# Mutational analysis of a nanobody against a bacterial DNA-binding domain protein

The target is a bacterial methylated-DNA-[protein]-cysteine S-methyltransferase DNA binding domain-containing protein.

Target sequence: MLTLVRRIPRGRVATYGDVAELAGRPRAWRAVGTIMSNCRSPTVPCHRVVGAGGRLGGYSEPWRKRQLLREEGIVVGRRAIRQFSQVRWTPR

Starting nanobody, numbered sequentially along the chain: EVQLVESGGGLVQAGGSLGLSCSASGLTFSLNVDGWYRQAPGKQREFVARIGTKGVTIYADTVKGRFTISRDNAKNTVYLQMNSLKPEDTAVYYCSSVDLNDNEYWGQGTLVTVSS

All structures and outcomes described here come from computational prediction, and none has been measured experimentally.

## V33I and L100Y

The starting nanobody is the first baseline, the design against which a variant is compared. Its V33, in CDR1, rests against target R70, G73 and V75, while its L100, in CDR3, touches target W63. The V33I/L100Y variant is predicted to bind the target worse. It cannot be placed reliably on the target, and since both side chains grow together, neither can yet be held responsible. The baseline is unchanged.

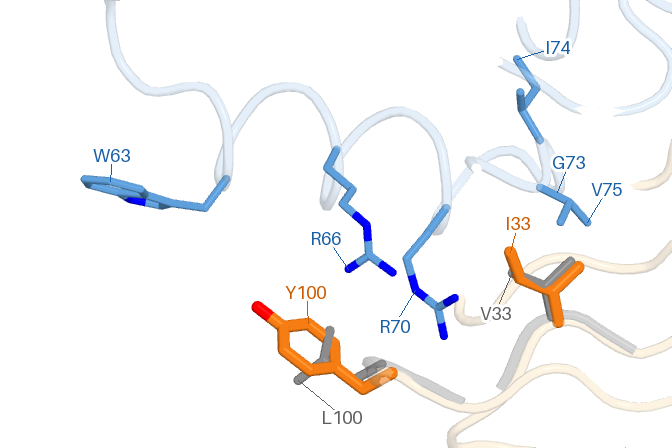
V33I and L100Y near target W63, R70, G73 and V75, with old side chains in gray, new ones in orange and target residues in blue. Here and below, any dashes link polar atoms that lie close in one sampled model; some don't hold up in repeat predictions, and the text doesn't count them.

## V33G

V33G removes the binder side chain that meets target R70, G73 and V75. For this variant, the predicted strength of binding shrinks sharply, and no dependable binding geometry emerges. Glycine probably leaves a gap where valine supplies nonpolar contact, and may also loosen CDR1. Valine stays.

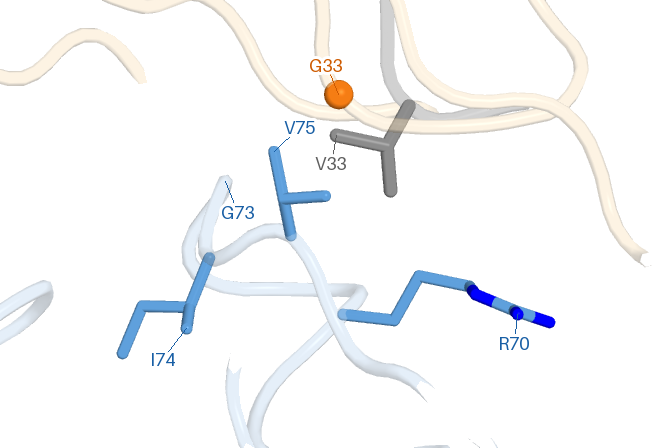
V33G with target R70, G73, I74 and V75.

## E104N

Binder E104, in CDR3, forms a salt bridge with target R82. Taken on its own, E104N appears to be binding-neutral in the prediction. The uncharged asparagine only grazes R82, suggesting that the bridge is dispensable, perhaps because binder D102 pairs with the same arginine. The mutation is not adopted.

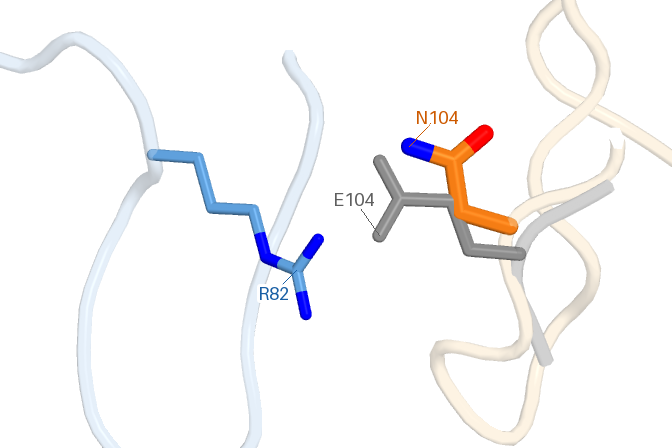
E104N beside target R82.

## R50F

Binder R50, in CDR2, hydrogen-bonds to the target's G73 backbone and to Q83, and lies against V75. The binder bearing R50F is predicted to engage the target far less tightly than the baseline does. Its placement is uncertain, but a rigid ring that cannot donate a hydrogen bond is plausibly a poor match for the backbone at G73. The baseline stands.

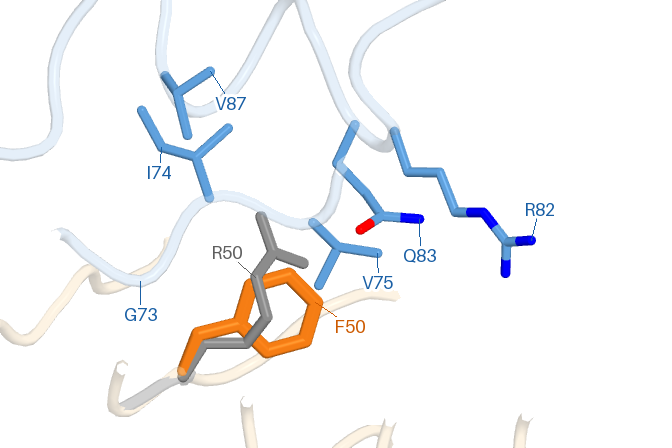
R50F, overlaid on the earlier design's pose, with target G73, V75 and Q83.

## L100Y

Here the binder's L100, which touches target W63, is mutated alone. The L100Y variant is predicted to bind the target about as well as the baseline, and is not retained. Tyrosine gives up W63 and merely brushes target R66 and R70, so the leucine contact seems to matter little. This also points to V33I as the likely liability in the earlier pair.

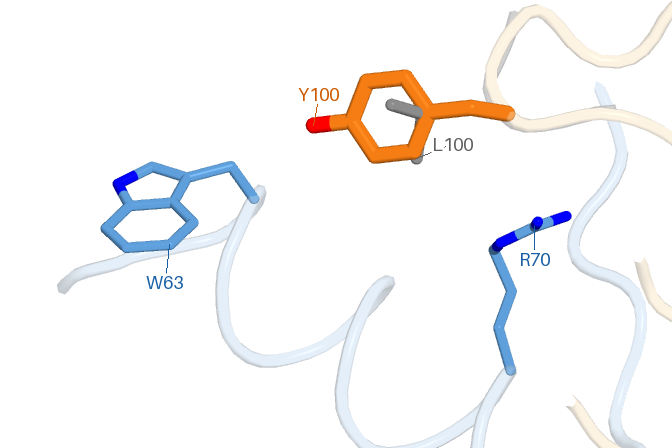
L100Y with target W63 and R70.

## V98I

Binder V98, in CDR3, contacts target V75 and makes a backbone hydrogen bond to R70. For the V98I variant, the predicted strength of binding persists, and isoleucine preserves both interactions. Elsewhere, the backbone of binder D61 gains a hydrogen bond to target Q86, while binder Y37 loses its bond to Q83 and binder D102 its salt bridge to R82. The extra carbon seems tolerated without net benefit, and valine remains.

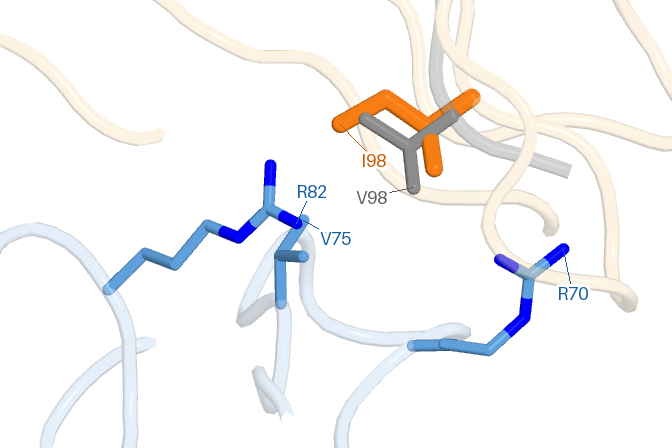
V98I with target R70, V75 and R82.

## R50T

R50T shortens the binder side chain that reaches target V75, Q83 and the G73 backbone. Taken on its own, it appears to favor binding in the prediction, and the variant becomes the baseline. Threonine retains only the hydrogen bond to the G73 backbone. Read alongside R50F, this suggests that the site suits a compact polar residue. Removing a positive charge may also help against so arginine-rich a surface.

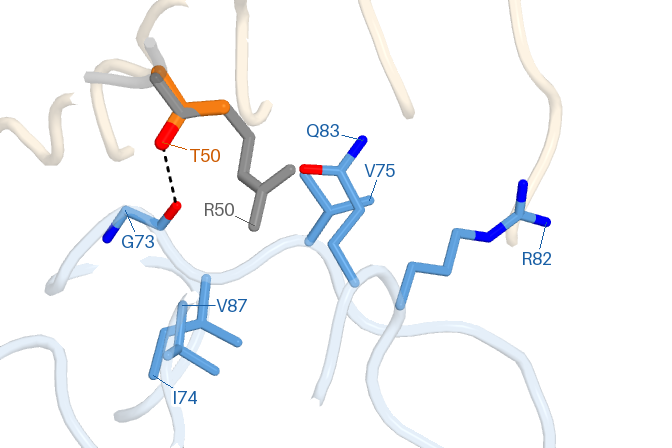
R50T with target G73, V75, R82 and Q83.

## T53Q

Binder T53, in CDR2, sits against target R70, and their backbones share a hydrogen bond. The binder bearing T53Q is predicted to engage the target much less tightly than the baseline does, and no trustworthy complex is obtained. Backbone pairing requires a close approach, which the longer glutamine may obstruct, or it may depend on a loop shape that threonine supports. Threonine is kept.

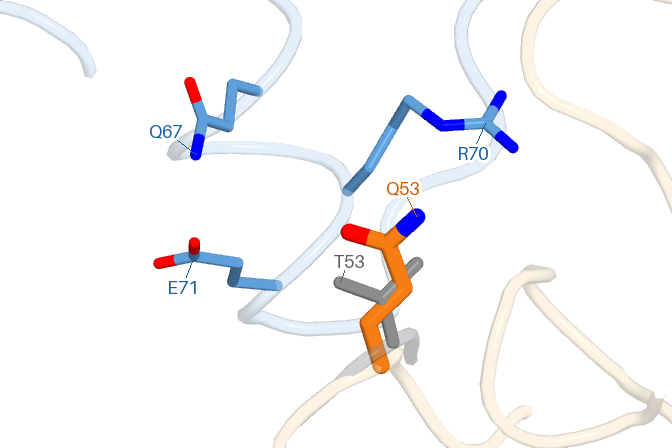
T53Q with target Q67, R70 and E71.

## V33Q

In the current baseline, binder V33 nestles against target R70, G73, I74 and V75. The V33Q variant is predicted to bind the target far worse, with no well-defined position on it, and is discarded. Glutamine probably forces a long polar group into a snug, largely nonpolar space. Together with the glycine and isoleucine results, this implies a site closely fitted to valine.

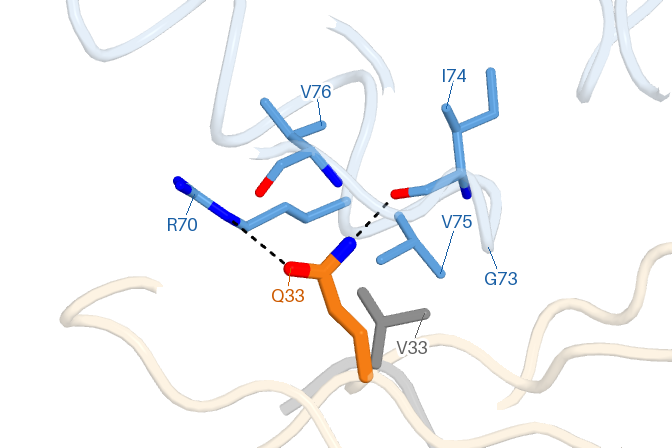
V33Q with target R70, G73, I74, V75 and V76.

## D102Y

Binder D102, in CDR3, touches target G77 and forms a salt bridge with R82. For the D102Y variant, the predicted strength of binding grows, and it becomes the baseline. Tyrosine hydrogen-bonds to target R66 and lies along V76, G77 and R78, although binder E104 loses some contact with R82. A broad ring covering this loop, with a hydroxyl able to reach the helix, apparently outweighs the ion pair it replaces.

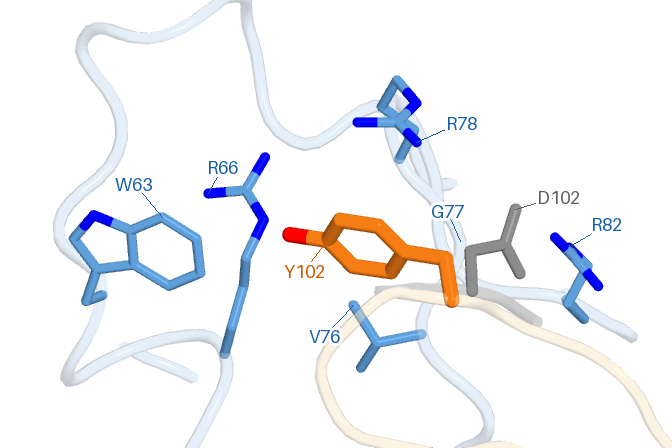
D102Y with target R66, V76, G77, R78 and R82.

## N32D

Binder N32, in CDR1, makes only marginal contact with target R70. Taken on its own, N32D appears to disfavor binding in the prediction, and is set aside. Aspartate remains just as peripheral to R70 despite its complementary charge. The contacts do not explain the decline.

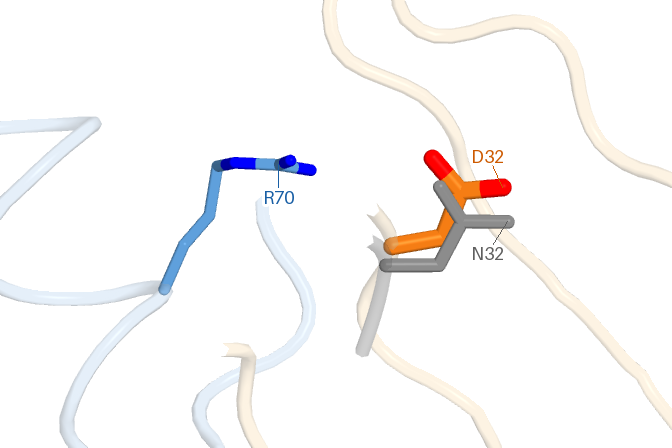
N32D beside target R70.

## L31T and V56Y

Binder L31, in CDR1, hydrogen-bonds through its backbone to target R70, while binder V56, in CDR2, contacts target R10 and E72. The binder bearing L31T and V56Y is predicted to engage the target more tightly than the baseline does, and both mutations are carried forward. Each new residue keeps its predecessor's partners. Tyrosine may cover the long R10 and E72 side chains more fully, and threonine may suit an exposed position better than leucine, but their contributions cannot be separated.

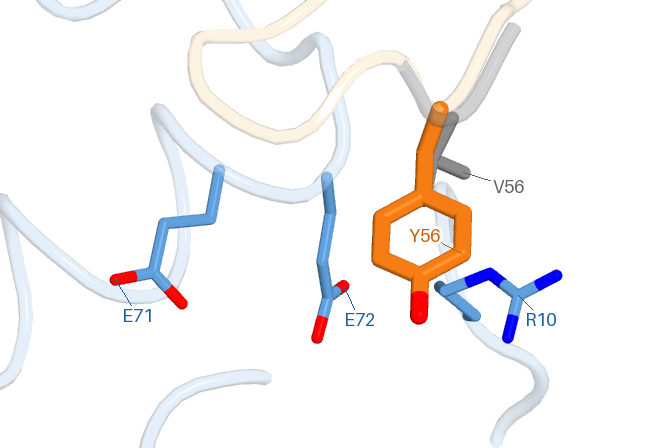
V56Y with target R10, E71 and E72.

## N32D and N101Y

Binder N32 lies at the fringe of target R70, and binder N101, in CDR3, at the fringe of R78. The N32D/N101Y variant is predicted to bind the target worse, leaving the baseline in place. Y101 hardly reaches R78, but D32 now forms a salt bridge with R70. Binder D34 and T50 gain contact with target V75, and binder Y37 with R82. However, binder T31 loses its backbone bond to R70, and binder V33 parts from R70 and G73. The new bridge may come at the expense of a better CDR1 arrangement.

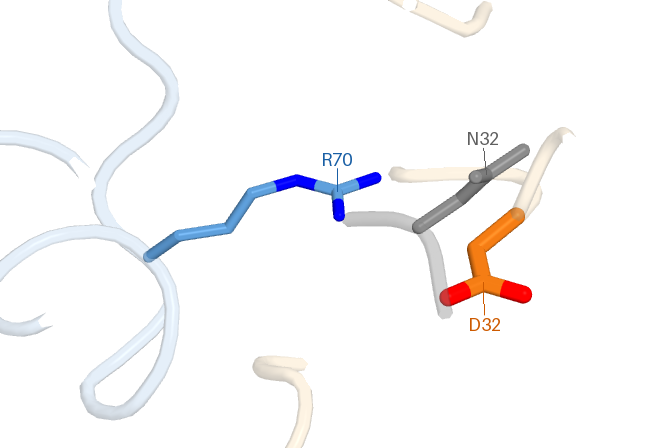
N32D, from the double mutant, beside target R70.

## N101Y

This variant changes only binder N101, which skims target R78. For N101Y alone, the predicted strength of binding persists, and the mutation is not adopted. Tyrosine makes similarly little contact, while neighboring Y102 loses its packing against target R66. N32D, already unfavorable in the earlier prediction, is thus the likelier cause of the preceding decline.

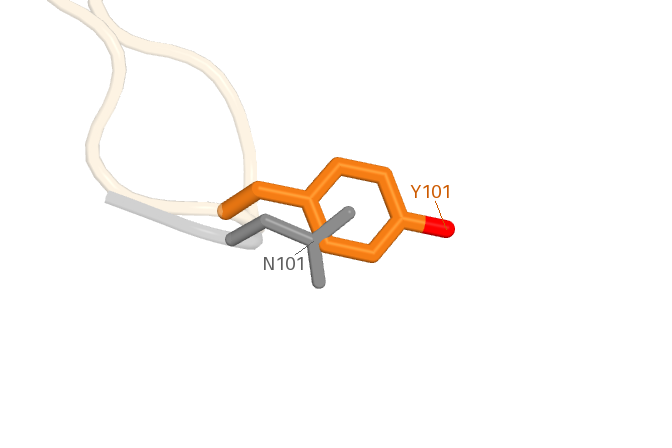
N101Y, with no target residue close enough to be drawn.

## D34N

Binder D34, in CDR1, has no consistent partner on the target. Taken on its own, D34N appears to be binding-neutral in the prediction. Asparagine finds no steady partner either, so the charge here probably matters little to the interface. The baseline keeps its aspartate.

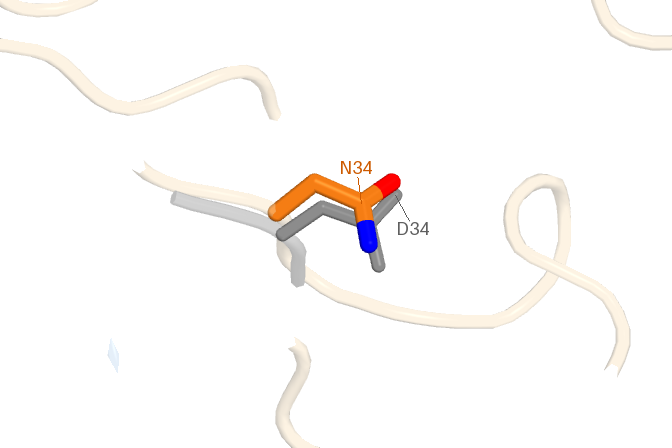
D34N, with no target residue near enough to be shown.

## I58V

Binder I58, in CDR2, fits against target G11, G73, I74 and V87. The binder bearing I58V is predicted to engage the target about as tightly as the baseline does. Valine still meets both glycines but no longer reaches I74 or V87, suggesting that those contacts add little. Isoleucine is retained.

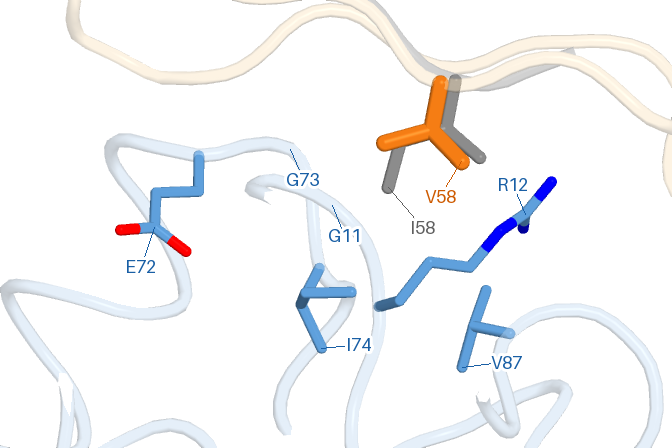
I58V with target G11, G73, I74 and V87.

## The resulting design

The best design carries L31T, R50T, V56Y and D102Y. It has a confidently modelled interface and is predicted to bind far better than the starting nanobody.

Final sequence: EVQLVESGGGLVQAGGSLGLSCSASGLTFSTNVDGWYRQAPGKQREFVATIGTKGYTIYADTVKGRFTISRDNAKNTVYLQMNSLKPEDTAVYYCSSVDLNYNEYWGQGTLVTVSS

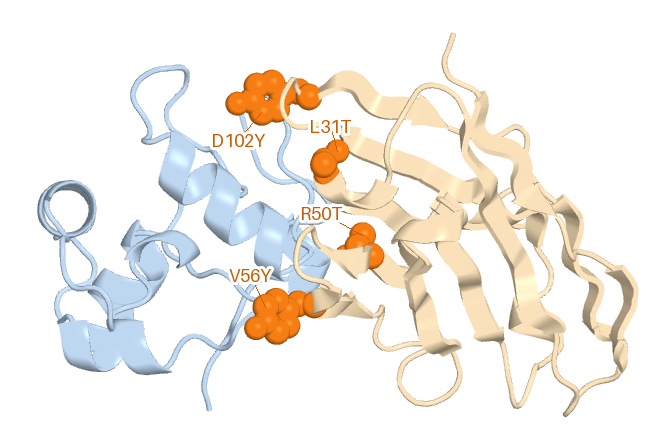
The final complex, with the target in pale blue, the binder in pale orange and the side chains that differ from the start as orange spheres.

## What the target asks of a binder

The modelled interface centers on target R70 and E71, in a helix, and the following loop from G73 to R78. Here the predictions favor compact binder residues: valine at 33 against R70, G73 and V75, threonine at 50 bonded to the G73 backbone, and threonine at 53, whose backbone pairs with that of R70. Around this center they favor tyrosine at 102, spanning target R66 and V76 to R78, and, as a pair, threonine at 31 with tyrosine at 56.

Valine or isoleucine serves at binder positions 58 and 98, while 34, 100, 101 and 104 tolerate the substitutions tried. Binder K54 forms a salt bridge with target E71, and framework residues Y37 and F47 meet target Q83, with F47 also reaching Q86, although their importance is untested.

The predictions argue against glycine, glutamine and probably isoleucine at 33, phenylalanine at 50, glutamine at 53 and aspartate at 32. Although the target offers many arginines, the acidic residues examined bring no clear predicted advantage. Close fit, backbone hydrogen bonding and well-placed aromatic contact are favored over additional salt bridges.